Engineer: What are we starting from, and how does it sit?

Analyst: A nanobody against a Bacillales phospholipase, possibly just one domain of it. Every structure and every effect on binding here is a computational prediction, not a measurement.

Engineer: I have both chains, numbered sequentially rather than by an antibody scheme.

Target: MATSEERGLPSCIFPGYKYCGPNCSGPGAPTNSVDNCCRKHDHCLERGGSPCKCDTNFINCLRSKMDPHTLMGRQAALMYGFMKMRIMRTCGGSNSSQNEKRRFW

Starting nanobody: QVQLQESGGGLVQAGGSLRLSCTTSGFTSSIGLLSWFRQAPGEEREFVGAIFPGFNYAYYADSVKGRFTISRDNAKNTFYLQMNSLKTEDTAVYYCAALEDPVRYSSEGYYWGQGTQVTVSS

Predicted complex (target, then binder):
Amino acid sequence: MATSEERGLPSCIFPGYKYCGPNCSGPGAPTNSVDNCCRKHDHCLERGGSPCKCDTNFINCLRSKMDPHTLMGRQAALMYGFMKMRIMRTCGGSNSSQNEKRRFW
Amino acid sequence: QVQLQESGGGLVQAGGSLRLSCTTSGFTSSIGLLSWFRQAPGEEREFVGAIFPGFNYAYYADSVKGRFTISRDNAKNTFYLQMNSLKTEDTAVYYCAALEDPVRYSSEGYYWGQGTQVTVSS
Repeated sequence: MATSEERGLPSCIFPGYKYCGPNCSGPGAPTNSVDNCCRKHDHCLERGGSPCKCDTNFINCLRSKMDPHTLMGRQAALMYGFMKMRIMRTCGGSNSSQNEKRRFW
Repeated sequence: QVQLQESGGGLVQAGGSLRLSCTTSGFTSSIGLLSWFRQAPGEEREFVGAIFPGFNYAYYADSVKGRFTISRDNAKNTFYLQMNSLKTEDTAVYYCAALEDPVRYSSEGYYWGQGTQVTVSS
């Protein structure tokens, strides 16, 4: 629904986060260091960085923050896992807009 | 055509249980994240919980943690929200919403269902 933001609802994928997810771009300081990885990723794309490069930088940012013993660390691990699968397809020579590429996941 | 349809809402007494369903269709690829939101009259829409289906991992807002559980029917394109120990403050319209890629910078955002009413009486 194109009007979900009209009701003031957060569109971020984790509660309290400001930068992780579509239509999730602040304002304000990131909630934690994993949210800051998302902010850097948003910024990379906004500055015209290639999706592959921006995704690679994002994965590297997340890697050091994964921790099964904290909520933030588990959130990092979830995003890292999803991105590792996506980046193998998107950095392999094209954007992942094709149905065939999506079906591998 | 992507579609999500909620069902299973209704009237239930406080302390009771209710299970909502979200039937999905029309997705050409895997759903990356399936989320539940709720909205009470005069309030903003509130995150309830979500599941990463590819990892079978769910997480919840603090207000429902321990009482609500999200699951998926592997044989069908249906997700469930099991709501236990219901309180009057759980009264709301409940929406399911889906993202194909929860970490992609994108202008599209969630695909939304139409909602199902849950009313918890004292």

Analyst: The binder's CDR2 residues Phe52, Phe55 and Tyr57, with CDR3's Pro102 and Val103, cover a hydrophobic target helix around Leu78 and Phe82. Binder Asp101 forms a salt bridge with target Arg86, while binder Tyr59 lies against the target's Ile13 to Pro15 loop. Each trial is compared with the best design so far, the parent sequence.

Engineer: What do F52L, F55Q and D101W do?

Analyst: The modelled interface deteriorates sharply, leaving no reliable pose. The binder gives up two aromatic rings on the target helix and its salt bridge to Arg86; any of these losses could matter.

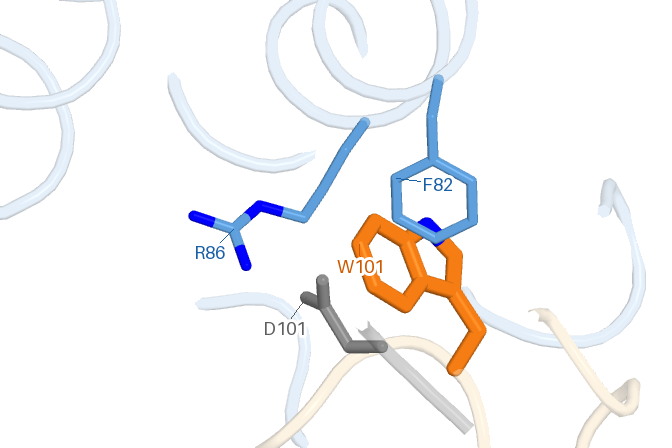
D101W overlaid near target Phe82 and Arg86, with the old side chain gray, the new one orange and target residues blue. The close-ups each come from a single predicted structure, whose polar contacts are dashed; a bond that most other predictions lack is treated as absent in the text.

Engineer: And G32E, Y105W and S107K?

Analyst: They bring a large deterioration, and the binder's placement becomes uncertain. Its Tyr105 rested on target Leu45, while its Gly32 and Ser107 grazed target Phe82 and Asn23. All three replacements are bigger, so crowding is plausible.

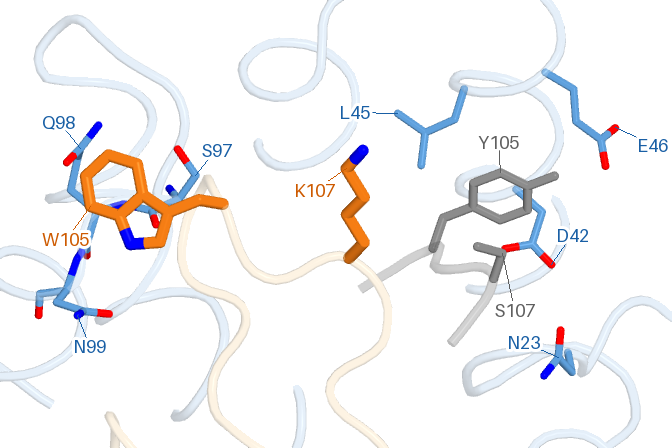
Y105W and S107K overlaid near target Asn23, Asp42, Leu45 and Glu46.

Engineer: What about Y59S with V103D?

Analyst: The modelled interface deteriorates badly, with no dependable pose. Binder Tyr59 hydrogen-bonded to the target's Ile13 backbone, and binder Val103 sat among target Met79, Phe82 and Met83. Serine may be too short, and aspartate costly to bury.

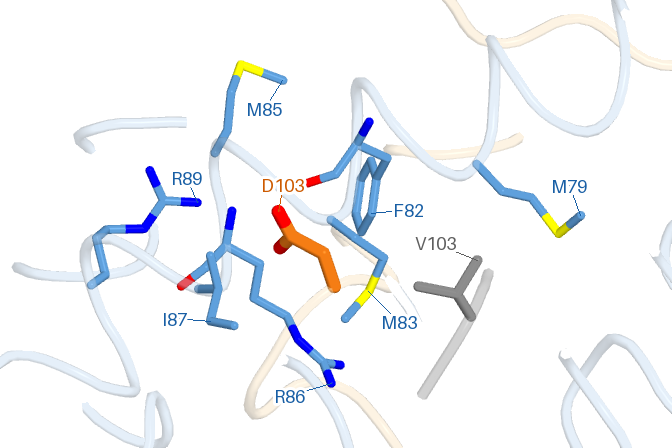
V103D overlaid near target Met79, Phe82 and Met83.

Engineer: How do Y59T and L99G fare?

Analyst: The deterioration is again large, and the pose unresolved. The smaller residues probably forfeit binder Tyr59's cover of target Phe14 and Pro15, and binder Leu99's contact with target Pro22.

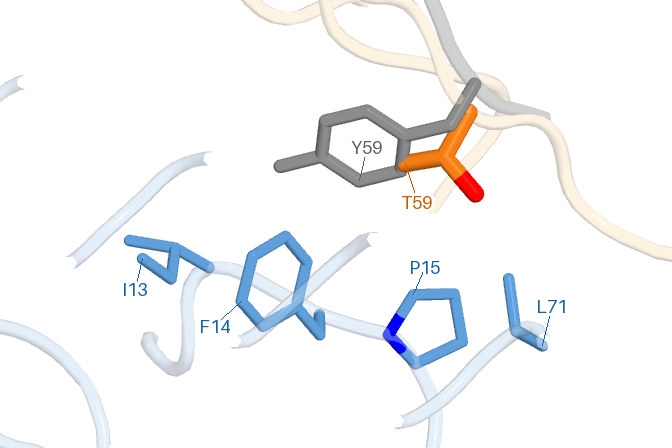
Y59T overlaid near target Ile13, Phe14 and Pro15.

Engineer: Next come F55S, D101S and Y111K.

Analyst: The modelled interface deteriorates steeply, and no trustworthy pose emerges. Serines presumably replace neither binder Phe55's helix packing nor binder Asp101's salt bridge. The binder's Tyr111 had no consistent target contact.

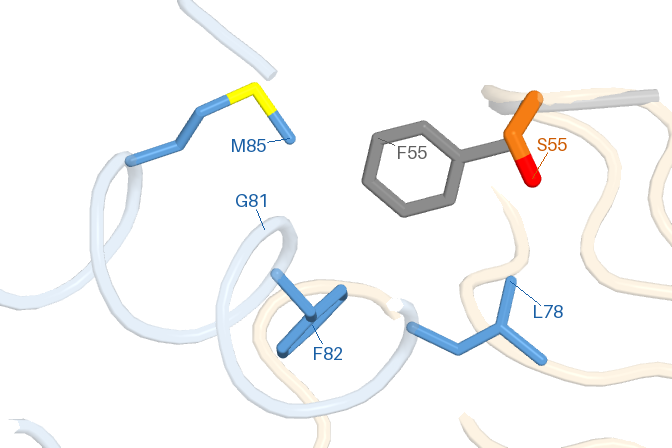
F55S overlaid near target Gly81, Phe82 and Met85.

Engineer: What follows from V103N and Y105K?

Analyst: The modelled interface deteriorates, and the new contacts are uncertain. Both edits put polar groups where the binder met hydrophobic target residues, including Phe82 and Leu45, which may be the cause.

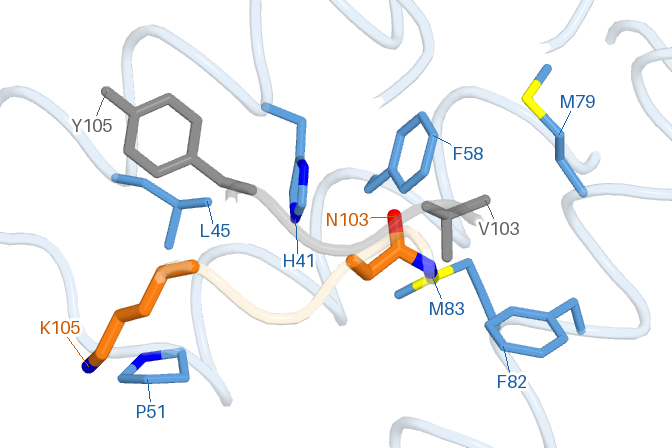
V103N and Y105K with target Leu45, Phe58, Phe82 and Met83.

Engineer: And G54S, E108A and Y110W?

Analyst: The modelled interface improves, making this the parent sequence. Where binder Tyr110 skimmed target Ser11 and Ile13, tryptophan lies against both and hydrogen-bonds to Ser11's backbone. Binder Ser54 brushes target Met85, and binder Ala108 drops a marginal contact with target Asn23. The pose also shifts, adding a backbone hydrogen bond between binder Tyr105 and that asparagine. No single edit can take the credit.

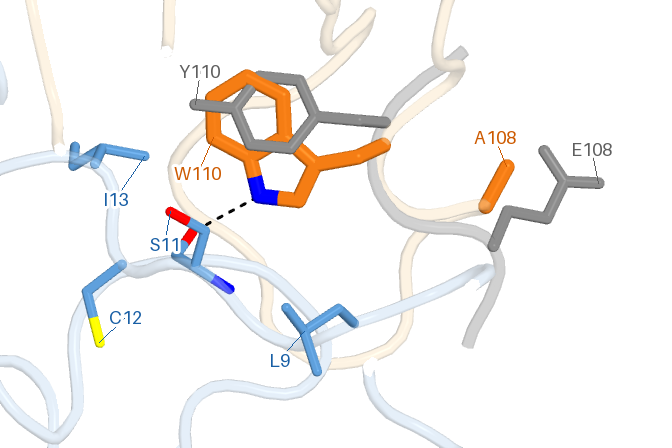
Y110W and E108A with target Leu9, Ser11, Cys12 and Ile13.

Engineer: What about Y57L with the reversal W110Y?

Analyst: That pair improves the modelled interface, and both edits carry forward. Binder Leu57 keeps tyrosine's contact with target Leu78, while binder Tyr110 retains only the packing against target Ser11. Binder Phe52 moves from target Phe14 to Phe82, and binder Tyr59 gains target Leu78, suggesting that CDR2 settles better on the helix.

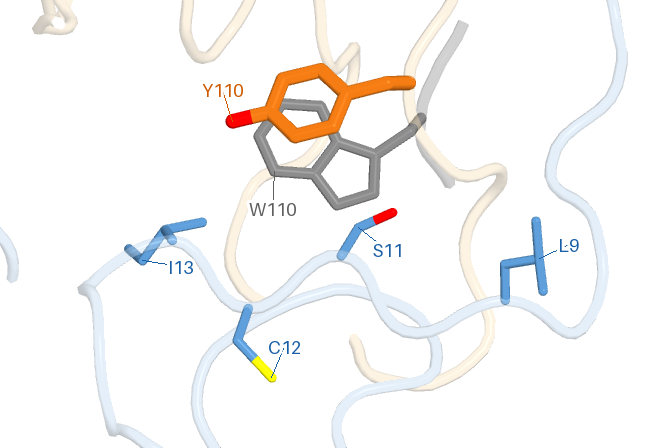
W110Y with target Leu9, Ser11, Cys12 and Ile13.

Engineer: What does F55I do alone?

Analyst: The modelled interface improves greatly, and Ile55 joins the parent sequence. Phenylalanine touched target Leu78, Gly81 and Phe82; isoleucine keeps the latter two, and binder Arg104 stops packing against target Leu45. Those losses don't explain the gain. Perhaps a compact, branched side chain fits better against the helix at Gly81.

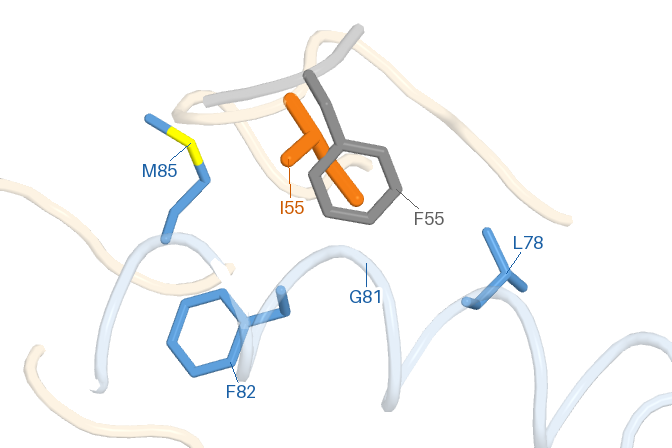
F55I with target Leu78, Gly81, Phe82 and Met85.

Engineer: And I55F with A108G?

Analyst: A large deterioration follows, without a reliable pose. Binder Ala108 only grazed target Pro22. Undoing Ile55's fit against target Gly81 and Phe82 could be enough, given the previous trial.

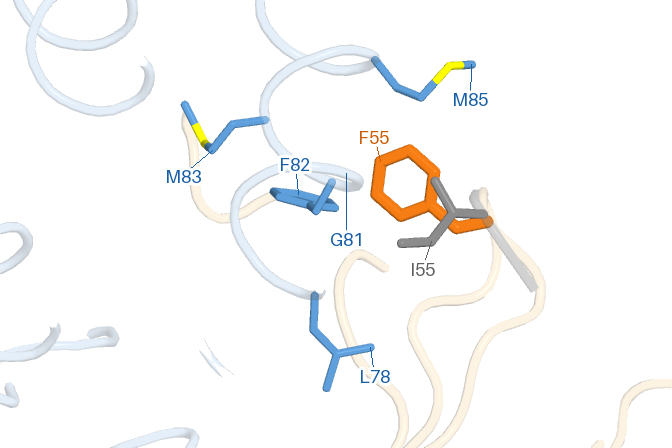
I55F overlaid near target Leu78, Gly81 and Phe82.

Engineer: Suppose A58T accompanies I55F and A108G?

Analyst: The modelled interface still deteriorates severely, and placement stays uncertain. Binder Ala58 had no lasting target contact, and threonine there fails to offset the other edits.

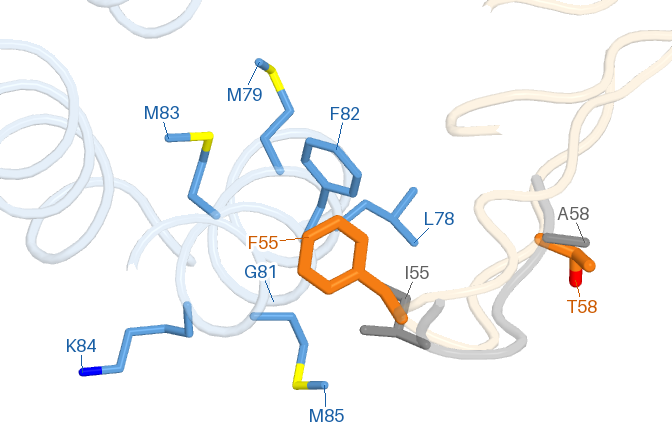
I55F and A58T overlaid near target Leu78, Gly81 and Phe82.

Engineer: What about V103N by itself?

Analyst: The modelled interface deteriorates sharply. Binder Val103 nestled among target Phe58, Phe82 and Met83; asparagine makes no stable contact, and the binder sits differently. That hydrophobic patch probably offers an amide nothing to replace its hydrogen bonds with water.

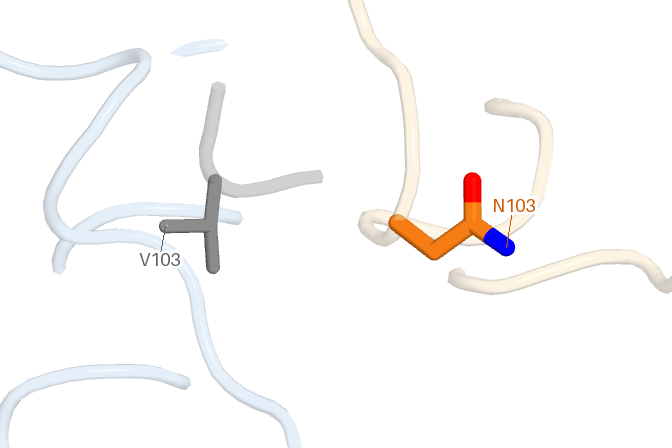
V103N, with the old binder laid onto the new pose and no target residue near enough to draw.

Engineer: How about S54Y, D101Q and P102V?

Analyst: Together they cause a major deterioration, with no clear pose. Binder Ser54 brushed target Phe82, and binder Pro102 rested on it. Added bulk, a looser loop or losing the charge that paired with target Arg86 could each contribute.

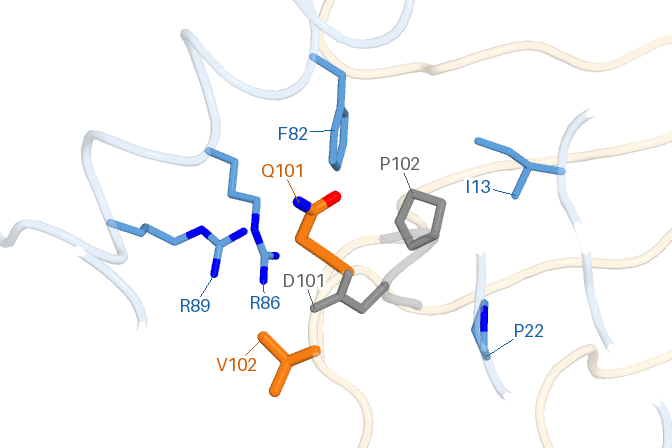
P102V and D101Q overlaid near target Ile13, Phe82 and Arg86.

Engineer: And I55F with R104W?

Analyst: The modelled interface deteriorates heavily, and the pose is doubtful. Binder Arg104 had only glancing contacts, including target Pro22 and Leu45. Since the favored Ile55 also goes, tryptophan's own effect is unclear.

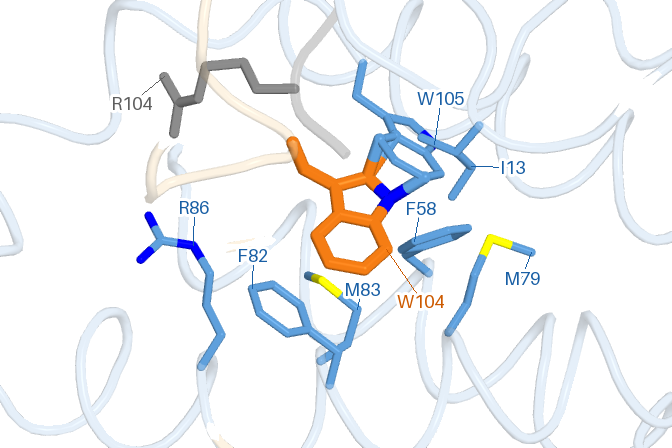
R104W with target Phe58, Met79, Phe82 and Arg86.

Engineer: What does V103R give?

Analyst: A steep deterioration. In a different pose, binder Arg103 leaves valine's hydrophobic patch, forming a salt bridge with target Asp67 and touching target Pro68 and His69. The original site likely cannot accommodate a long, charged side chain.

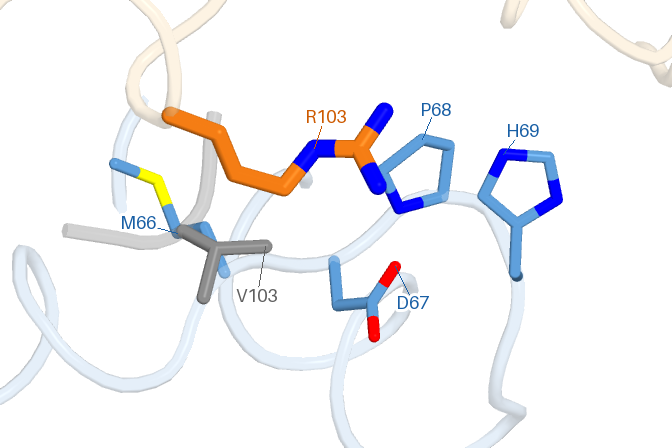
V103R with target Asp67, Pro68 and His69, the old binder laid onto the new pose.

Engineer: What happens with F52V, L57I and Y105K?

Analyst: The modelled interface deteriorates greatly. Binder Tyr105 lay along target Asp42, Leu45 and Glu46. Lysine gains a salt bridge to Asp42 and hydrogen bonds to the target's Tyr19, Gly21 and Cys24 backbones, but loses Leu45, Glu46 and the Asn23 bond. Binder Val52 keeps phenylalanine's partners, whereas binder Ile57 scarcely reaches target Leu78 and binder Ile55 loses target Phe82. The new polar contacts apparently cannot repay what is lost.

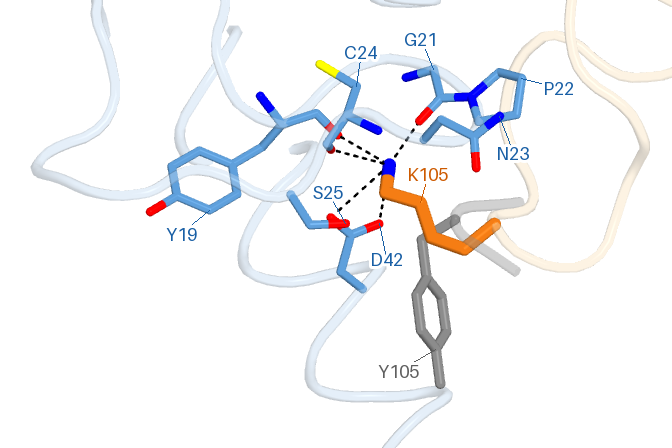
Y105K with target Tyr19, Gly21, Cys24 and Asp42.

Engineer: And P102N?

Analyst: The modelled interface deteriorates markedly, leaving no credible pose. Binder Pro102 pressed against target Phe82, and asparagine probably sacrifices both that nonpolar contact and proline's restraint on the loop.

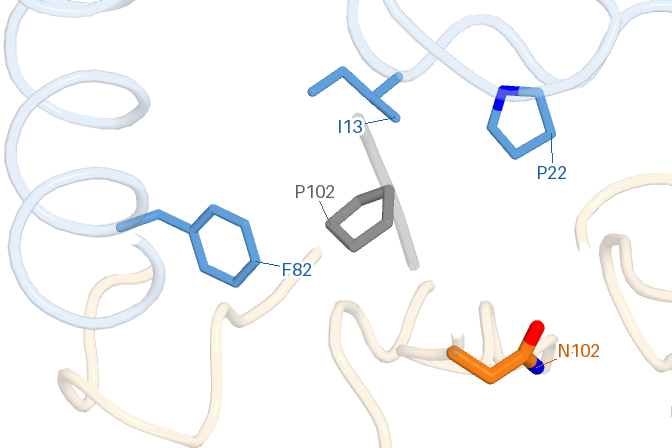
P102N overlaid near target Ile13, Pro22 and Phe82.

Engineer: Which design comes out best?

Analyst: The one carrying G54S, F55I, Y57L and E108A. Its modelled interface is confidently predicted and greatly improved over the start.

Final nanobody: QVQLQESGGGLVQAGGSLRLSCTTSGFTSSIGLLSWFRQAPGEEREFVGAIFPSINLAYYADSVKGRFTISRDNAKNTFYLQMNSLKTEDTAVYYCAALEDPVRYSSAGYYWGQGTQVTVSS

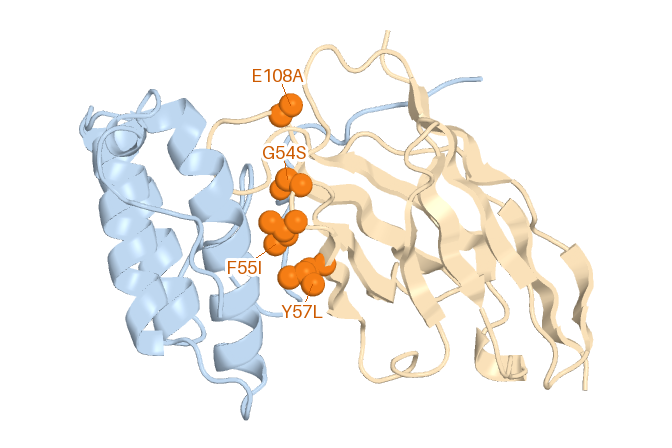
The final complex, target pale blue and binder pale orange, with side chains that differ from the start as orange spheres.

Engineer: So what does this target want from a binder?

Analyst: The predictions favor compact hydrophobic side chains around target Phe82. Single edits support the binder's Ile55, Pro102 and Val103, and its Phe52 and Leu57 extend that cover to target Leu78.

Around this core they favor binder Asp101's negative charge opposite target Arg86, and binder tyrosines at 59 and 105, by the target's Ile13 loop and Leu45 helix. That evidence is weaker, since those positions change only alongside others.

They argue against phenylalanine at binder position 55, asparagine at 102, polar or charged residues at 103, and trading hydrophobic fit for extra hydrogen bonds or salt bridges.